A lone tyrosine stood out on this site of an RpiR family transcriptional regulator from Lacrimispora. It was the only aromatic residue there, lying beside a C-terminal helix on which leucines and an isoleucine were interspersed with acidic side chains.

Target sequence: MNFFDQLSNRGIKLNPTEERIVNYLLEHYGILQDLKIAKVAEELYLSPNSIVRLCKKLGYHGFSELKYQIIHDRKQYGIEAAEQQTSVMDSLKQTLAINSRQNIEKTARLIYESRQVIFFALGLSRIVALDLAKKLEHLNKIIIVPDDRDNCILYANNLTPGQIAFFISYSGSTDIICKLSYIAQTRGVPIVTLTGMSQNPISGSSVVSLYAYFRKLNFRDADITSRIGFYLVTELILEEYMKLFRLEQQLEDEID

Starting minibinder, 64 residues: SAFEAEFRRYGPRIKAALAKGGATVEIVKQLISVAKRFKSGSQPPADALRELRRLVEELERQTN

Every structure and binding outcome here was computed, and nothing was measured.

Residues numbered above 100 belong to the target, and all mutations were in the binder. At the start, binder helix 1 laid F7, I14 and K15 against target L251, with L18 on L247 and E248 and A19 on Y112 and E113. Helix 2 put K29 on L247, I32 on Q250 and L251, and A35, K36 and K39 around E254. Each mutant was made from, and compared with, the best design so far.

A19V/K20N/K29N left predicted binding about unchanged. V19 lay against E248 instead of Y112 and E113, while N20 remained peripheral. N29 only grazed L247, but binder V25 picked up that leucine, and F7 lost L251. These exchanges may have cancelled out, and the starting design was kept.

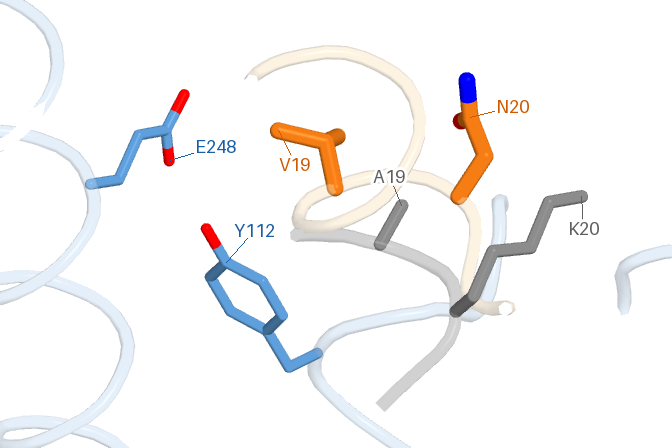
A19V and K20N are shown with target Y112 and E248, old side chains in gray, new ones in orange and target residues in blue. The close-ups each come from a single predicted structure, whose polar contacts are dashed; a bond that most other predictions lack is treated as absent in the text.

F7V/I14V ranked worse. F7 had covered L251, E254 and I255, and I14 had also rested on L251. The mutant could not be placed reliably, so it had no new contacts to inspect, but two shorter side chains plausibly covered this hydrophobic patch less well.

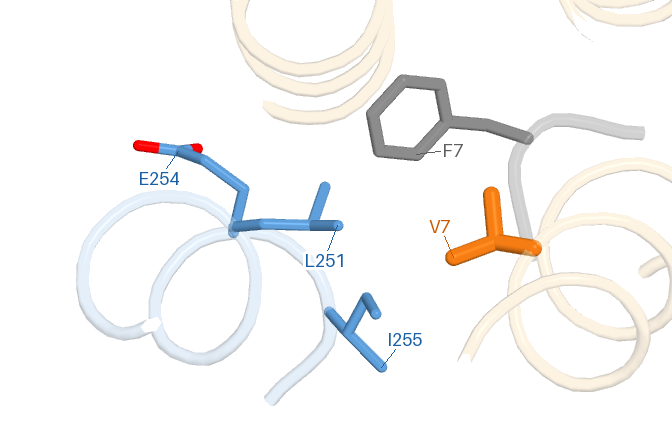
F7V is shown with target L251, E254 and I255.

For A19G/K20G/K39A, the predicted effect was negative, and the binding geometry became uncertain. The mutations removed the methyl group facing Y112 and E113, a lysine near R109, and the lysine that bonded to E254 and the D253 backbone. Adjacent glycines may also have loosened helix 1.

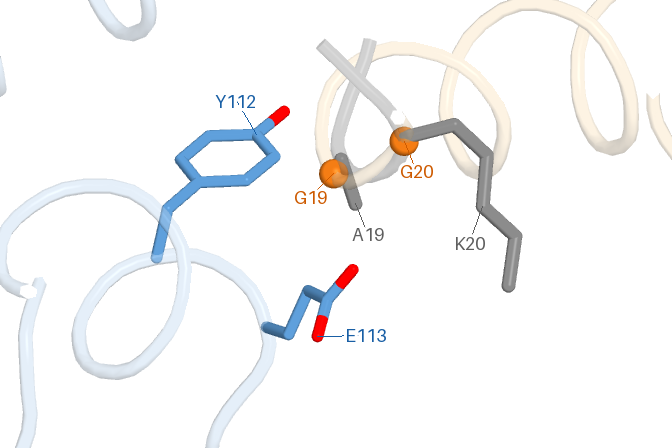
A19G and K20G appear with target Y112 and E113.

Predicted affinity decreased with F7M/R8F/K15V, which gave no dependable bound model. The original side chains had lain along L251 and I255, and K15 had formed a salt bridge with E252. Valine cannot pair with an acid, which offered one possible explanation among the three changes.

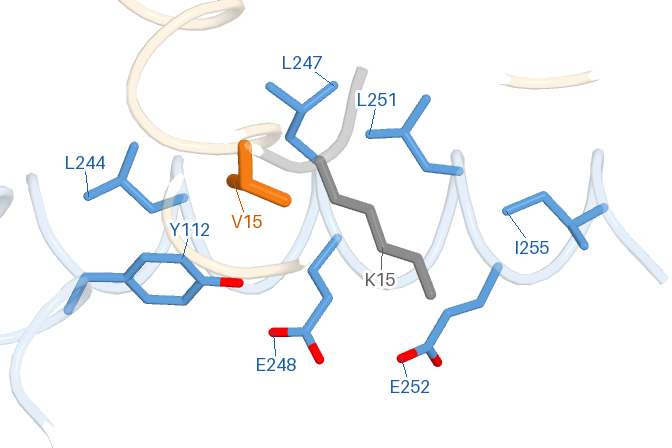
K15V is shown with target residues including L251, E252 and I255.

K20Q/A35Q/K39H weakened predicted binding and left the binder's placement unresolved. K20 had contributed little contact, whereas A35 and K39 had both met E254. Crowding at position 35 or loss of the lysine's salt bridge could have been responsible.

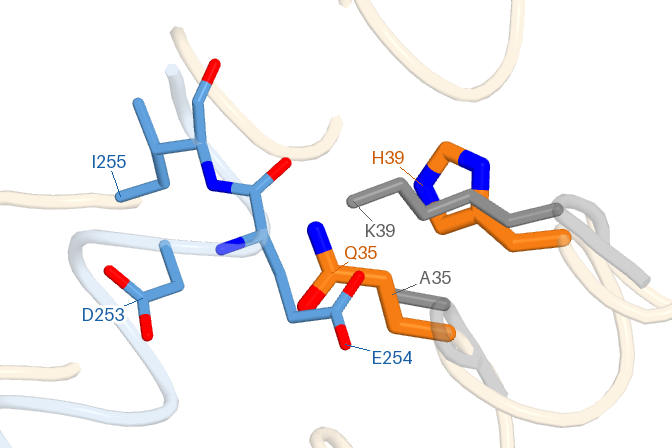
K39H and A35Q appear with target D253, E254 and I255.

K15R/A19P ranked about the same and was not kept. Arginine preserved the salt bridge with E252, though not the contact with L251. Proline stayed against Y112 and E113 and added a backbone hydrogen bond with R109, without a net benefit.

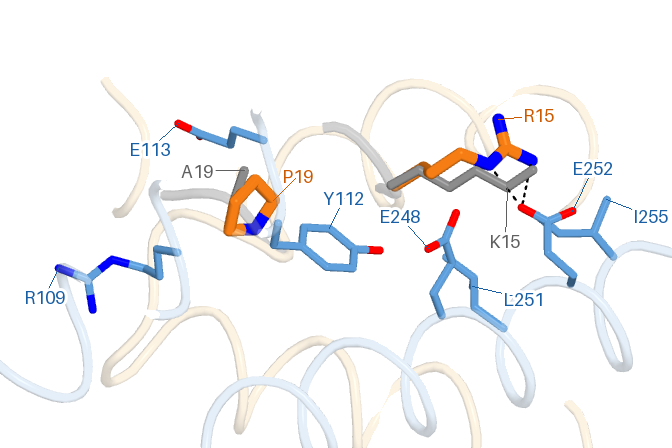
K15R and A19P are shown with target residues including R109, Y112, E113 and E252.

With F7L/G11Q/L18F, predicted affinity hardly moved. L7 retained only I255, but Q11 reached I255 and hydrogen bonded to D256, and F18 added Y112. Binder I14 and K15 also gained contacts at the target's C terminus. The extra contacts brought no advantage, so the starting design stayed.

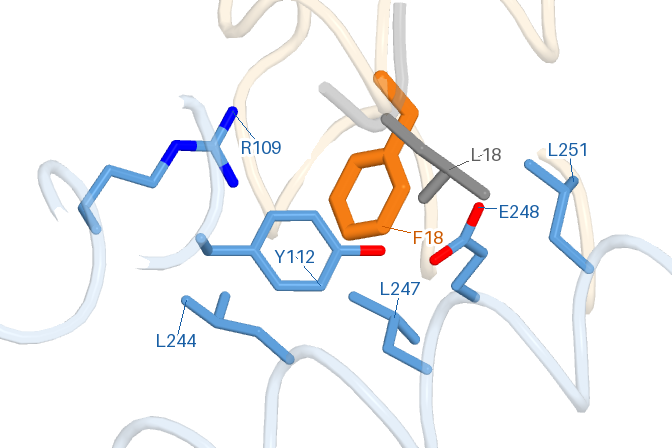
L18F appears with target residues including Y112, L247 and E248.

L18E/K29A reduced predicted binding, and no trustworthy pose emerged. Both original residues had leaned on L247. L18 had also touched E248, so a glutamate there probably traded hydrophobic contact for charge repulsion, although its effect was not separated from that of K29A.

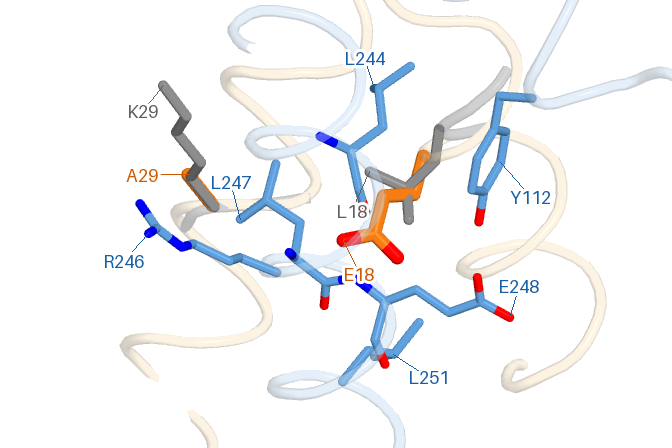
L18E and K29A are shown with target residues including L247 and E248.

The predicted effect of F7L/K20R was neutral, and neither mutation was retained. Leucine kept E254 and I255 while giving up L251, and arginine merely brushed R109, as lysine had. Position 7 apparently did not require an aromatic ring.

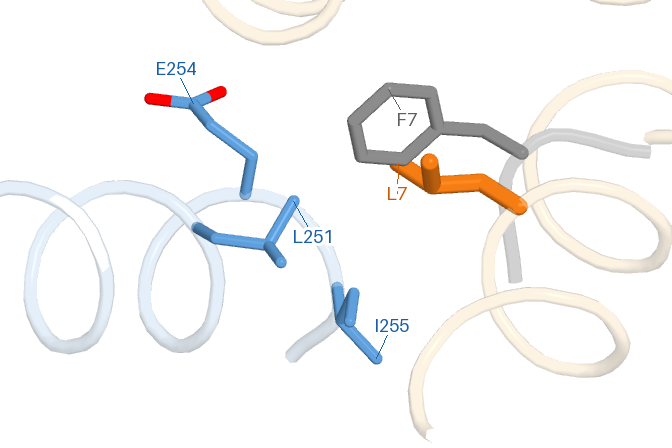
F7L appears with target L251, E254 and I255.

P12A/K29E/A46P ranked far better and became the best design so far. E29 rested on L247 as lysine had, and positions 12 and 46 had no persistent target contact before or after. The binder shifted, however: I14 and K15 gained I255, K15 switched its salt bridge from E252 to D256, F7 left L251, and L18 left L247. Removing a proline from helix 1, placing one in a loop, or reversing the charge at position 29 might each have favored this arrangement. All three were carried forward.

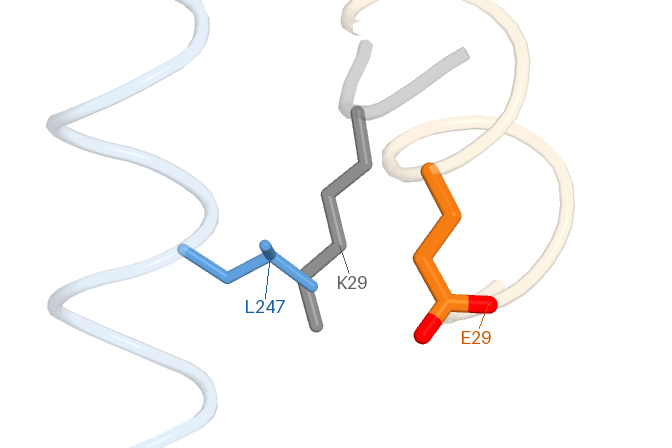
K29E is shown with target L247.

T24V/E29R made predicted binding far weaker, with no reliable docking arrangement. Loop residue T24 had contacted E113, and E29 had contacted L247. Restoring a positive charge at position 29 may have undone part of the preceding gain, but T24V could also have contributed.

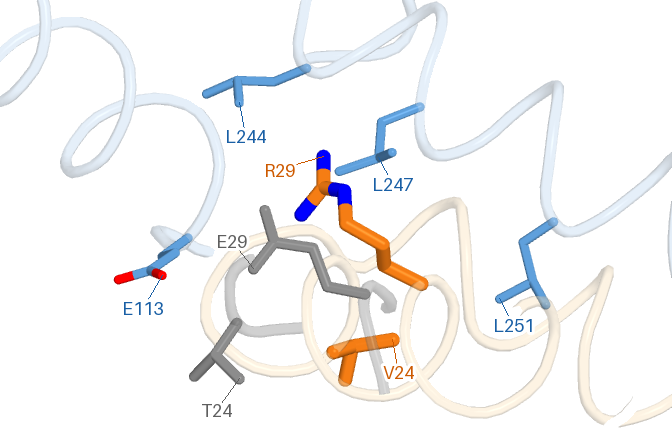
E29R and T24V appear with target E113, L244, L247 and L251.

Predicted affinity decreased for L18F/A23Q/I32Y. Each new side chain gained something: F18 reached E252, Q23 hydrogen bonded to Y112 and E248, and Y32 reached E254. Meanwhile binder I14 and V28 lost L251, and K39 lost the D253 backbone. The added bulk seemed to displace existing contacts.

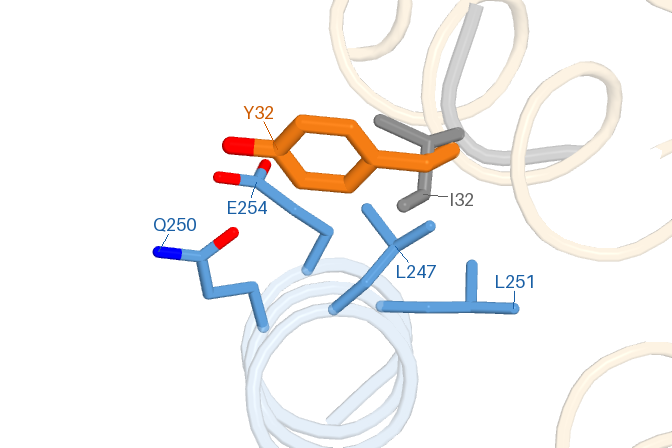
I32Y is shown with target L247, Q250, L251 and E254.

F3D/V56T improved predicted binding, and both mutations joined the best design so far. Neither position 3 in helix 1 nor position 56 in helix 3 consistently touched the target, before or after, so the contacts did not explain the gain. Aspartate often suits the beginning of a helix, but that explanation remained a guess.

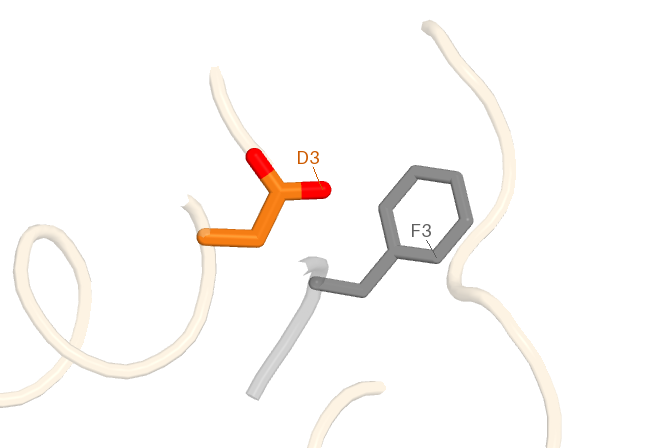
F3D is shown with no target residue near enough to draw.

K15N/A23L/E26H had a large negative predicted effect. N15 lost the salt bridge with D256 and only skimmed I255, while H26 lost the salt bridge with R109. L23 stayed as marginal as alanine had been. Losing charge pairs at both ends of the site was the likeliest cause.

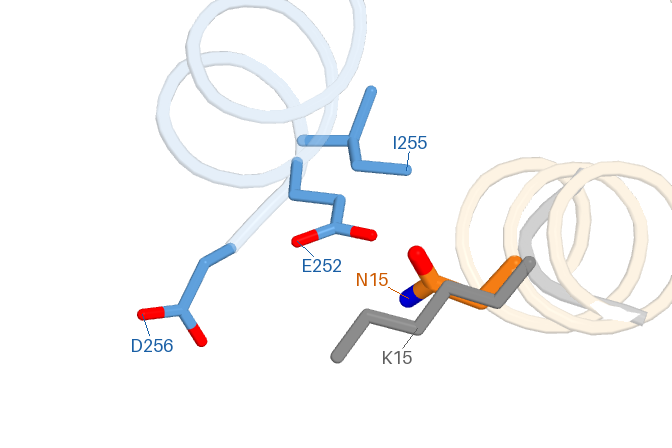
K15N appears with target E252, I255 and D256.

G11F/A23K/V28Y ranked far worse. F11 settled on I255, K23 met Y112 and paired with E248, and Y28 extended beyond L247 and L251 to Y112 and E248. However, F7 lost I255, I14 lost L251 and L18 lost E248, suggesting that the larger residues had pushed helix 1 out of place.

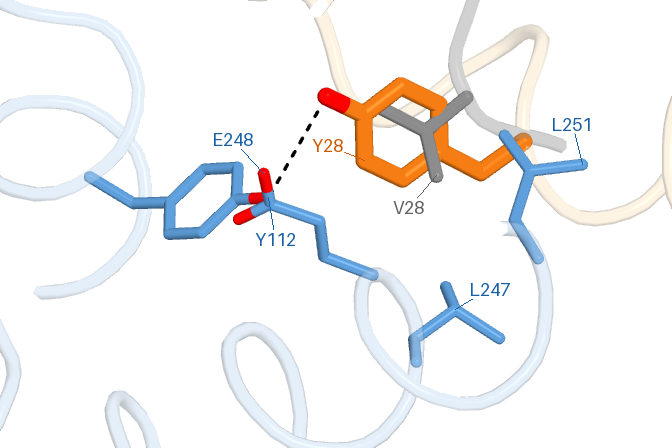
V28Y is shown with target Y112, L247, E248 and L251.

Predicted binding was weaker with V28I/A35L. Position 28 still lay against L247 and L251, and position 35 against E254, so the contacts offered no clear reason. One or both positions may have had little room for a larger side chain.

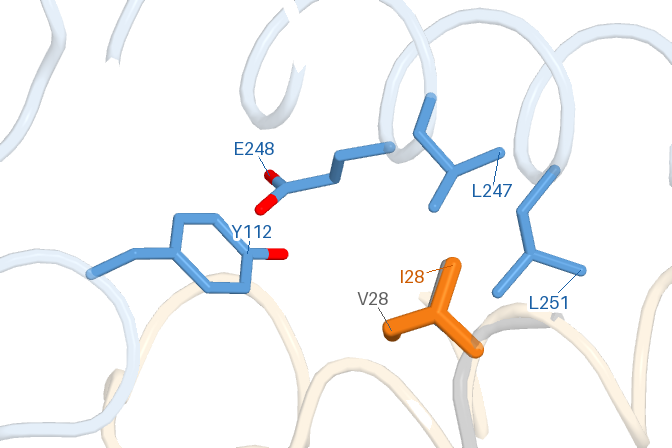
V28I appears with target Y112, L247, E248 and L251.

E29I/T63V left predicted affinity essentially level and was not adopted. Isoleucine kept the L247 contact, while V63 lost a backbone hydrogen bond with R115. A negative charge at position 29 therefore seemed unnecessary. Simply removing the lysine was not clearly sufficient either, since the earlier mutant containing K29N had brought no gain.

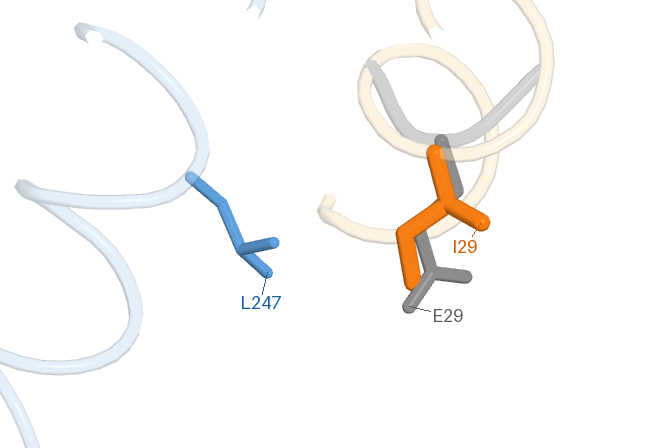
E29I is shown with target L247.

T24M/E26Q ranked on a par with the best design so far, which was retained. Methionine kept the contact with E113, and binder A35 lost E254. Q26 gave up the salt bridge with R109 but also removed a negative charge close to E113, perhaps an even trade. In hindsight, this made K15N the stronger suspect in K15N/A23L/E26H.

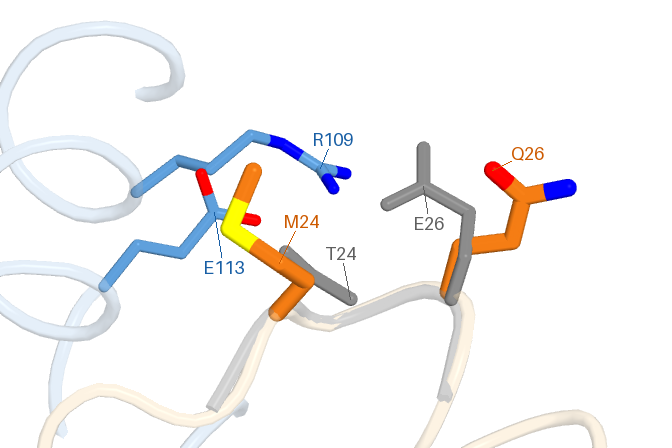
T24M and E26Q appear with target R109 and E113.

The best design overall was F3D/P12A/K29E/A46P/V56T, which ranked far better than the start and had a confidently predicted interface.

Final sequence: SADEAEFRRYGARIKAALAKGGATVEIVEQLISVAKRFKSGSQPPPDALRELRRLTEELERQTN

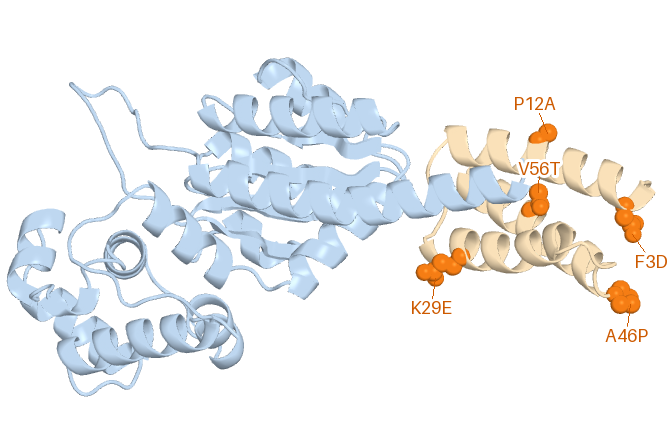
The final complex is shown with the target in pale blue, the binder in pale orange and side chains that differ from the start as orange spheres.

For this target, the predictions favored a closely fitting hydrophobic face over L247, L251 and I255, supplied by binder F7, I14, L18, V28, L31 and I32. Leucine was tolerated at position 7, and glutamate or isoleucine at position 29. Around that face, they favored positive side chains at positions 15 and 39 toward the acidic C terminus, and a small residue at position 35 against E254. Binder T24 and V25 covered the region around Y112 and E113, and the end of the binder made backbone hydrogen bonds with R115. The salt bridge from E26 appeared dispensable.

The predictions disfavored combinations that shortened both F7 and I14, put an acid at position 18, restored a positive charge at position 29, removed one at 15 or 39, or enlarged positions 23, 28, 32 or 35, although none of these changes was tested alone. Both gains included mutations away from the interface, so the predictions favored adjusting the binder's scaffold while keeping extra bulk out of its central contacts.